# Fitting an antibody to a sigma factor-like helix-turn-helix protein

How does one binding surface suit both an oily patch and a field of mixed charges? That is the problem at this site on a sigma factor-like helix-turn-helix DNA-binding protein from Bacillota, where hydrophobic helix faces lie beside arginines, a lysine and an acidic tail. Every structure here is a prediction, and each effect comes from comparing computed interfaces, with nothing measured.

The target sequence: MVLNGIINQENGQIIRKILHDLQEPYKEVFMLRVMGEVSYRDIGQLFSKSESWARVTYYRAKKMIVEKMGGAGNDEM

The starting antibody Fv: VH: QVQLVQSGAEVKKPGASVKVSCKASGYTFLISTIHWVRQAPGQGLEWMGRIIILSGKAKYAPRLQDRVTMTRDTSTSTVYMELSSLRSEDTAVYYCASGDDTPYYWGQGTTVTVSS VL: DVVMTQSPLSLPVTLGQPASISCKSSQSILTEDGISLLNWFQQRPGQSPRRLIYQVSNRDPGVPDRFSGSGSGTDFTLKISRVEAEDVGVYYCLQDDDDLQLFGQGTRLEIK

Co-folded model of the target and the binder:
Amino acid sequence: MVLNGIINQENGQIIRKILHDLQEPYKEVFMLRVMGEVSYRDIGQLFSKSESWARVTYYRAKKMIVEKMGGAGNDEM
Amino acid sequence: QVQLVQSGAEVKKPGASVKVSCKASGYTFLISTIHWVRQAPGQGLEWMGRIIILSGKAKYAPRLQDRVTMTRDTSTSTVYMELSSLRSEDTAVYYCASGDDTPYYWGQGTTVTVSS
Amino acid sequence: DVVMTQSPLSLPVTLGQPASISCKSSQSILTEDGISLLNWFQQRPGQSPRRLIYQVSNRDPGVPDRFSGSGSGTDFTLKISRVEAEDVGVYYCLQDDDDLQLFGQGTRLEIK
């Protein structure tokens, strides 16, 4: 699994657990963007939604993951 | 408080490579994206590419893709940009910047001078 | 290839007067929702760039309300209602096109 080879063991276990439990569509959108390198435009099309929807959905997924990791997160646009 | 602190100035000869570092703090580095932007003396901003930290996957500006490599070390919260086969026109200030979509939090910049 | 073109390239302005900077894209780049991913950046002398405006007209935190953005399609404008000495610098538009970040060439704002 590509994620295992990139992140240290403890963080890898934490991230995998968080991703496993993440609700759809947030999990799939996050994985497509981060691991698949899929553009927001193409993600939107895949879900029969807009590029804007994909951006918002990714932002929400990111916030959920950061919260579950125990971080405050930064408010990047 | 988000901070991006870059490595010091570099002087290089044509044909060499340069590797600039960018150390991040004050936010969840692992779930972030880092851009690199450069600026030649008296010129405008040129986007070089971005790296998604979690996967380590990068996308590069087409003009530079053959010479630029972006990597990261998650254990030190550090991103690297390496530019190879340097030419005099690569003389510039190189910025790292954090942002999911566009550059938002900027480093202080690193001056790279390429001269014979 | 989408090209972002700014005008004017040099903009001398009297303190307290308005300033207007144009940014034009060679092609219309809209999301399916009709949203333009057009941003404005300021670079003061000797400093790193700073984002001012995102998605055409939204000001970032701490950006004075004398800065406003407008436009749609291919034509975008940054306005400063009353120029102050601290506004001296170079202003760039930036368009997000399918993960590529496309900068305009910059507009240098100077006090005359």
């Amino acid at each position: 699994m590509v994620l295992n080879g990139i992140i240290n063991q403890e963080n890898g276990q934490i991230i995998r657990k968080i991703l496993h439990d993440l609700q759809e569509p947030y999990k799939e959108v996050f994985m497509l963007r981060v691991m698949g390198e899929v553009s927001y435009r193409d993600i939107g099309q895949l879900f029969s939604k807009s590029e804007s929807w994909a951006r918002v959905t990714y932002y929400r997924a990111k916030k959920m993951i950061v919260e579950k990791m125990g971080g405050a997160g930064n408010d990047e646009m | 408080q988000v901070q991006l602190v870059q490595s010091g100035a570099e002087v290089k000869k044509p044909g060499a490579s340069v590797k600039v570092s960018c150390k991040a703090s004050g936010y969840t580095f692992l779930i972030s994206t880092i851009h690199w932007v450069r600026q030649a003396p008296g010129q405008g901003l040129e986007w070089m590419g971005r790296i998604i930290i979690l996967s380590g996957k990068a996308k590069y500006a087409p003009r530079l893709q053959d010479r630029v490599t972006m990597t990261r070390d998650t254990s030190t919260s550090t991103v690297y940009m390496e530019l190879s086969s340097l030419r005099s026109e690569d003389t510039a200030v190189y910025y790292c910047a954090s942002g999911d979509d566009t550059p938002y939090y900027w480093g202080q910049g690193t001056t790279v001078t390429v001269s014979s | 290839d989408v090209v972002m073109t700014q005008s004017p390239l040099s903009l001398p302005v009297t303190l307290g007067q308005p300033a207007s900077i144009s940014c034009k894209s060679s092609q219309s780049i809209l999301t399916e929702d009709g949203i333009s991913l057009l941003n404005w950046f300021q670079q003061r002398p000797g400093q790193s760039p700073r984002r001012l405006i995102y998605q055409v007209s939204n000001r970032d935190p701490g950006v004075p309300d004398r800065f406003s953005g407008s436009g749609s399609g291919t034509d975008f404008t940054l306005k400063i209602s009353r120029v102050e000495a601290e506004d001296v610098g170079v202003y760039y538009c930036l368009q997000d096109d399918d993960d590529l970040q496309l900068f305009g060439q910059g507009t240098r704002l100077e006090i005359k």

Numbering runs sequentially along each chain. H: and L: mark the antibody's heavy and light chains, and target residues have no prefix.

At the start, CDR-H1 and CDR-H2 cover hydrophobic residues including I15, F30, V34 and V66, while acidic residues of CDR-H3 and CDR-L3 pair with R33, R55 and K62. Each variant is built on and compared with the parent sequence, the best design so far.

## 1. H:K57→R

We begin in CDR-H2, where H:K57 rests against M35 and forms a salt bridge with E37. With arginine, predicted affinity is essentially unchanged. The bridge survives and a hydrogen bond to the M35 backbone appears, so the two bases seem interchangeable. The parent keeps its lysine.

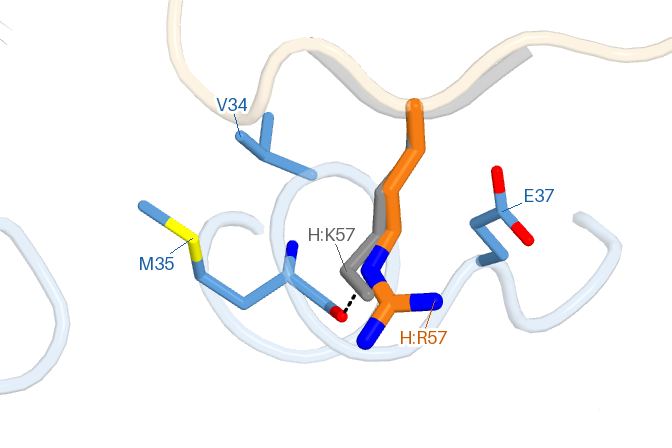
H:K57→R near V34, M35 and E37, with the old side chain gray, the new one orange and target residues blue. Throughout, dashed lines are the polar contacts of just the one model drawn; some don't hold up in repeat predictions, and the text doesn't count them.

## 2. H:G99→H

In CDR-H3, H:G99 only grazes E76. Give it a histidine side chain and computed binding goes down. The new ring scarcely reaches Y59, the antibody shifts on the target, and H:D101 loses its salt bridge with R55. The loop may have no room for a side chain here, and glycine stays.

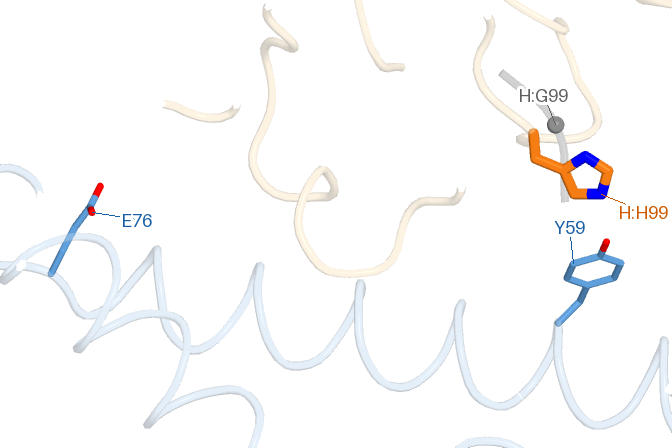
H:G99→H with target Y59 and E76.

## 3. L:D33→Q

L:D33, in CDR-L1, hydrogen-bonds to S50 and lies against S52. Glutamine is predicted to be harmless. It makes no lasting target contact, which suggests that these serine interactions contribute little. With nothing gained, the parent stands.

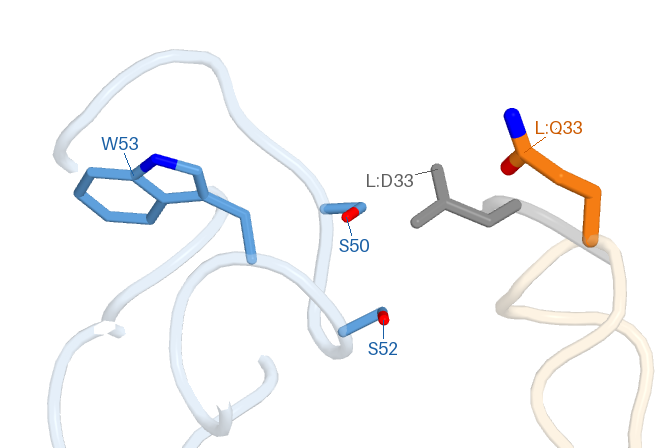
L:D33→Q with target S50, S52 and W53.

## 4. H:D100→N

Back in CDR-H3, H:D100 forms a salt bridge with K62 and also sits close to the negatively charged E76. The replacement is expected to enhance affinity, and it enters the parent sequence.

Asparagine holds K62 through a hydrogen bond, and its backbone bonds to that of M77. Nearby, framework residue L:R51 gains a salt bridge with E76. The likely lesson is that an amide keeps a polar link to the lysine without repelling the acidic tail.

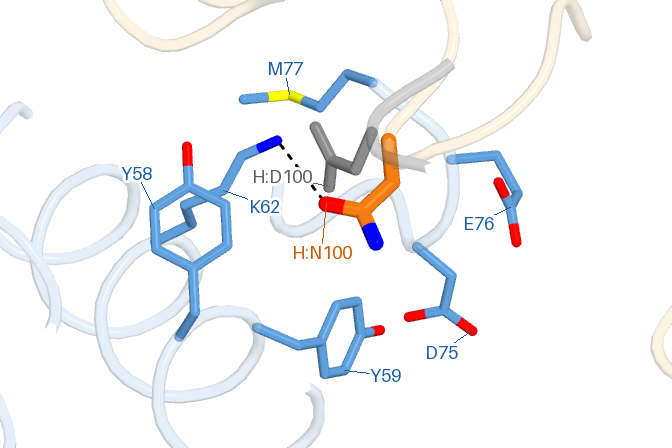
H:D100→N among target Y59, K62, D75, E76 and M77.

## 5. H:I31→W

Now consider CDR-H1, where H:I31 nestles among K62, I65, V66 and M69. With tryptophan, predicted affinity decreases sharply. The indole keeps those partners and even reaches I15, but H:T28 loses V66 and M69, and H:I52 loses V34. Such a large ring probably props its neighbours off the surface. We keep isoleucine.

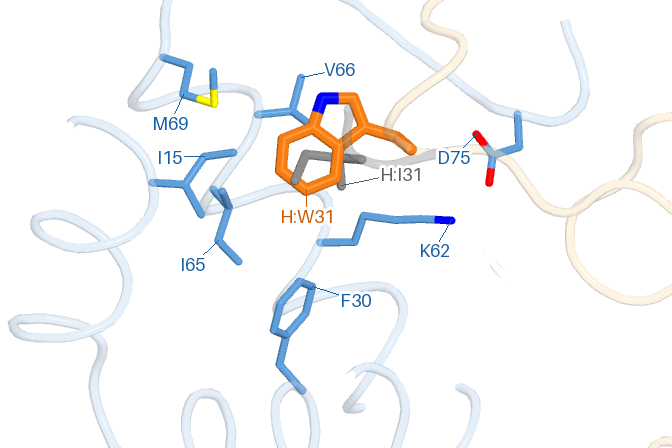
H:I31→W with target I15, F30, K62, I65, V66 and M69.

## 6. L:D99→E

L:D99 in CDR-L3 is paired with R33. Lengthening it to glutamate leaves computed binding about level. The salt bridge persists, with some added packing against the arginine, so either acid appears able to span the gap. Aspartate remains.

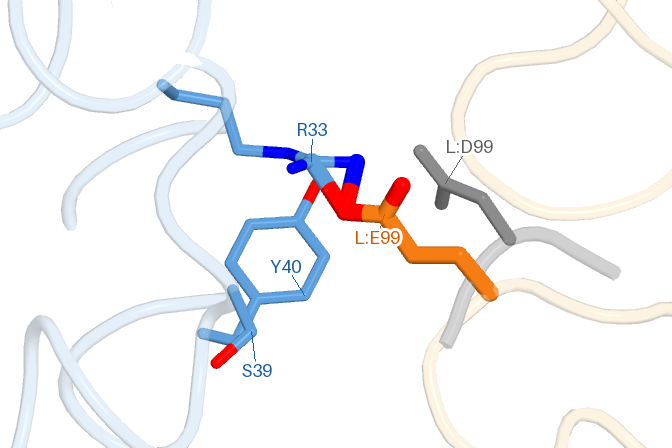
L:D99→E with target R33, S39 and Y40.

## 7. H:L30→F

H:L30 in CDR-H1 leans on I7. Phenylalanine is predicted to be damaging and is left behind. The ring lies against N8, N11 and I15 instead, while H:T28 and H:I31 both lose M69. Again, aromatic bulk seems to disturb the packing of this loop.

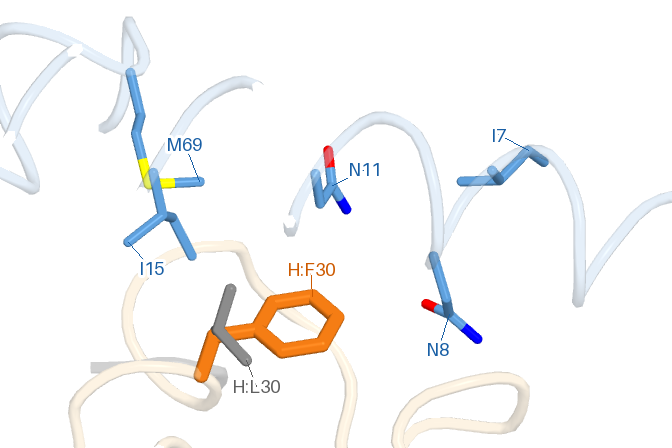
H:L30→F with target I7, N8, N11, I15 and M69.

## 8. H:A58→R

H:A58 in CDR-H2 makes only glancing contact with E37. Arginine is predicted to be tolerated, without benefit. It hardly engages E37 either, so the added charge is probably poorly placed to pair with it. The parent is unchanged.

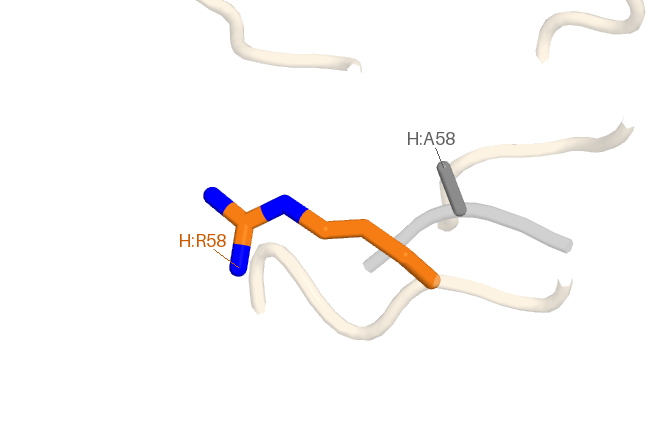
H:A58→R, with no target residue close enough to be drawn.

## 9. H:I31→V

We return to H:I31 and its contacts with K62, I65, V66 and M69, this time trimming it to valine. Predicted affinity barely moves, although only the V66 contact remains. The contacts alone do not explain that tolerance, but the position seems to accept shrinking more readily than a large expansion. Isoleucine stays.

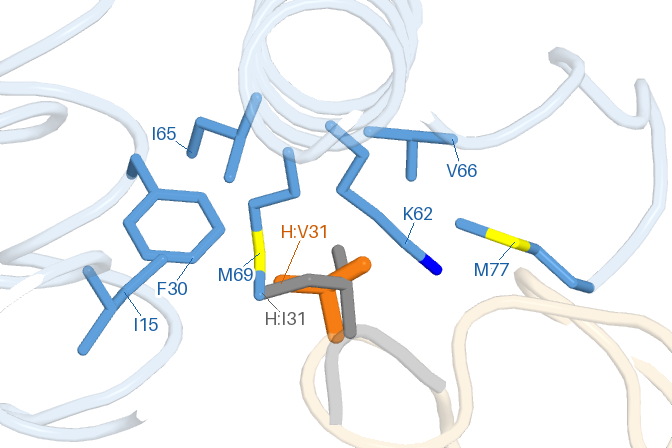
H:I31→V with target K62, I65, V66 and M69.

## 10. L:D33→V

In the current parent, L:D33 hydrogen-bonds to both S50 and S52. Valine is expected to leave affinity much as it is, and is not adopted. Like glutamine, it finds no steady partner, further evidence that these hydrogen bonds are dispensable.

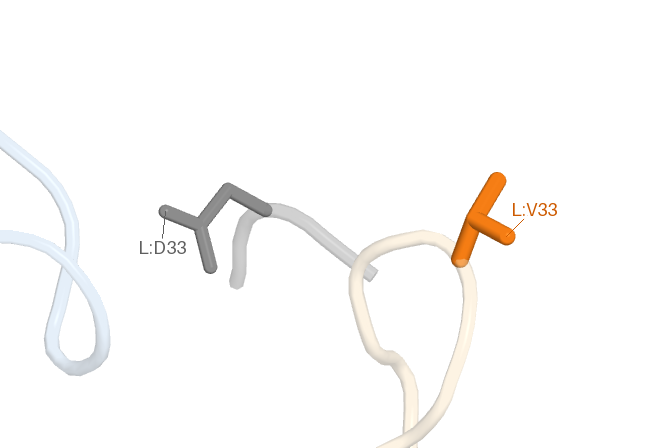
L:D33→V, with the old binder laid onto the new pose and no target residue near enough to be drawn.

## 11. L:E32→Q

Next door, L:E32 hydrogen-bonds to the backbone of E51. Removing its charge makes no appreciable difference to computed binding. Glutamine settles against R41 instead, and elsewhere the L:R51 bridge to E76 disappears. The changes may offset one another, and glutamate is retained.

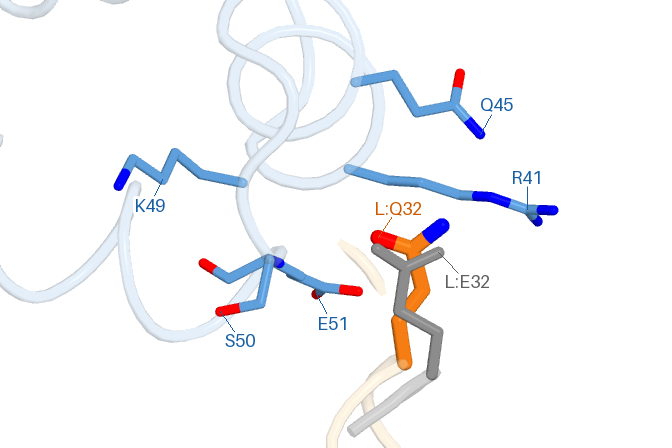
L:E32→Q with target R41, S50 and E51.

## 12. L:I35→N

Further along CDR-L1, L:I35 just brushes S52. Asparagine is predicted to be harmless, though no improvement. It does hydrogen-bond to S52, but such a bond may merely replace one with water. The parent keeps isoleucine.

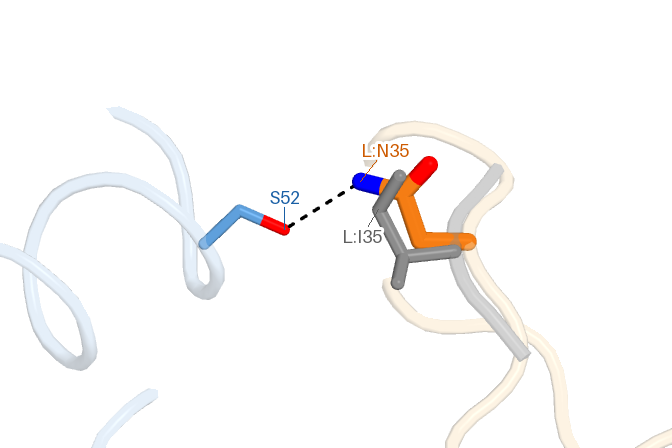
L:I35→N beside target S52.

## 13. H:K57→F

H:K57 now lies against M35 and E37 without a salt bridge. With phenylalanine, predicted affinity holds steady. The ring covers the same residues, suggesting that this position needs no positive charge. Lysine carries on.

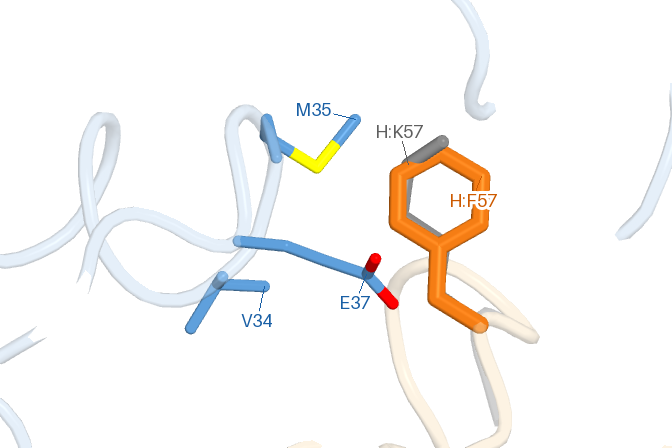
H:K57→F with target V34, M35 and E37.

## 14. L:L37→Q

L:L37 in CDR-L1 presses against R55. With glutamine, computed binding goes up, and this variant becomes the parent sequence.

Glutamine also packs against R55, so its own contacts do not explain the gain. Elsewhere, L:D98 gains a salt bridge with R33, and H:N100 adds packing on Y59 and a backbone hydrogen bond to K62. Plausibly, a polar side chain suits the charged surroundings better and lets nearby loops settle.

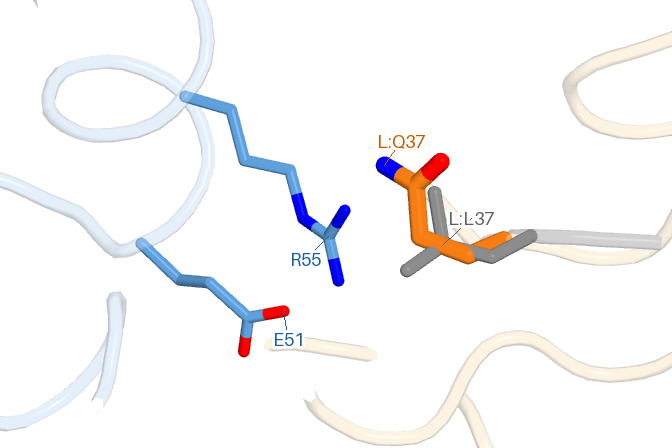
L:L37→Q with target E51 and R55.

## 15. L:D96→E

L:D96 in CDR-L3 forms a salt bridge with that same R55. Glutamate is predicted to be tolerated, with no advantage. The bridge remains, although H:D101 loses its hydrogen bond to Y40. The length of the acid seems to matter little, and aspartate stays.

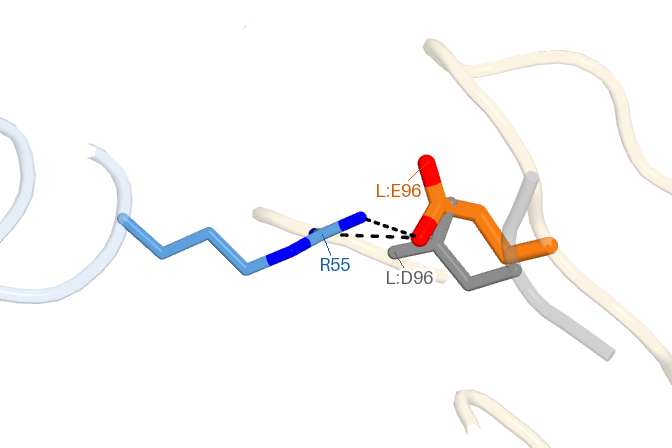
L:D96→E beside target R55.

## 16. H:G99→S

H:G99, still in only faint contact with E76, now becomes serine. This is expected to reduce affinity greatly, so glycine is kept. Serine scarcely meets K62, yet the antibody shifts again, separating H:N100 from E76 and H:T28 from M69. Since a small side chain and a large one both disrupt the model, the loop may need a backbone shape or close fit that only glycine allows.

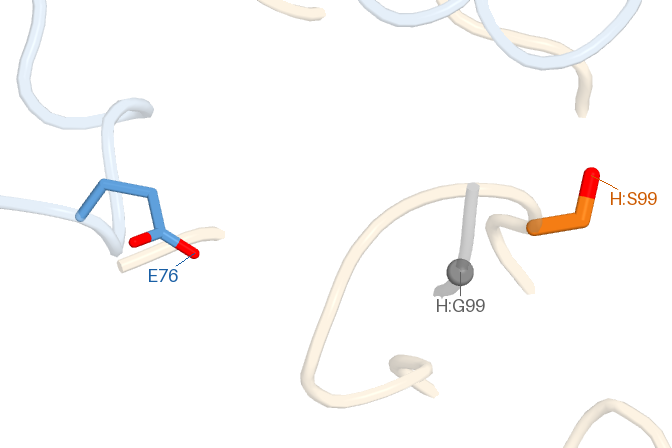
H:G99→S with target E76.

## 17. H:D101→I

H:D101 in CDR-H3 hydrogen-bonds to Y40 and forms a salt bridge with R55. With isoleucine, computed binding stays about the same. Both polar links vanish, but the new side chain packs against M77 and L:D99 picks up a hydrogen bond to Y40, which may compensate. The parent keeps aspartate.

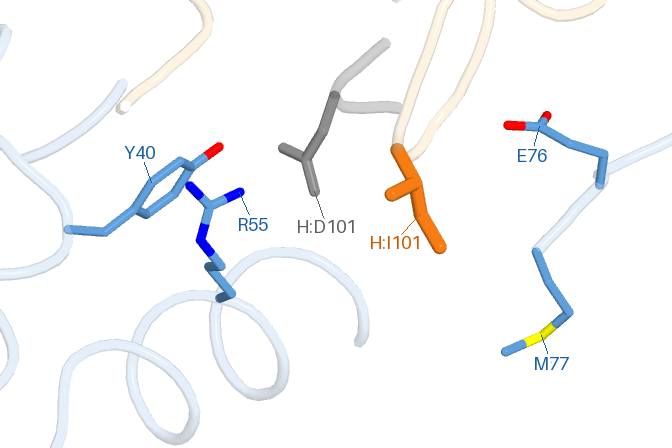
H:D101→I with target Y40, R55, E76 and M77.

## What this target wants

The best design is variant 14, carrying H:D100→N and L:L37→Q. Its modelled interface is confident, and its predicted binding is far better than at the start.

The final sequence: VH: QVQLVQSGAEVKKPGASVKVSCKASGYTFLISTIHWVRQAPGQGLEWMGRIIILSGKAKYAPRLQDRVTMTRDTSTSTVYMELSSLRSEDTAVYYCASGNDTPYYWGQGTTVTVSS VL: DVVMTQSPLSLPVTLGQPASISCKSSQSILTEDGISQLNWFQQRPGQSPRRLIYQVSNRDPGVPDRFSGSGSGTDFTLKISRVEAEDVGVYYCLQDDDDLQLFGQGTRLEIK

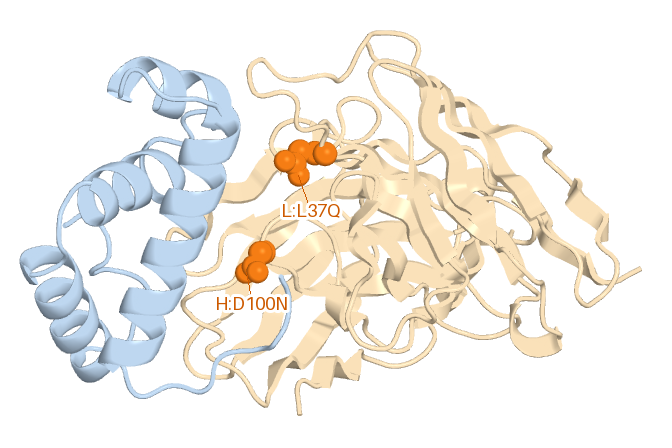
The whole final complex, with the target pale blue, the binder pale orange and side chains that differ from the start as orange spheres.

On the hydrophobic face, the predictions favor moderate aliphatic side chains: leucine at H:30 against I7 and I15, and isoleucine or valine at H:31 against V66. H:T28, H:I52 and H:L54 complete that packing, though none was varied.

In the charged region, they favor neutral amides at H:100, between K62 and E76, and at L:37, against R55. Acids at L:96, L:98 and L:99 pair with R55 and R33, and either aspartate or glutamate serves at L:96 and L:99. H:57, H:58, H:101, L:32, L:33 and L:35 tolerate the replacements tried, with no predicted gain.

The models argue against bulky aromatics at H:30 and H:31, against an acid at H:100 beside the target's acidic tail, and against giving up glycine at H:99, however little of the target it touches.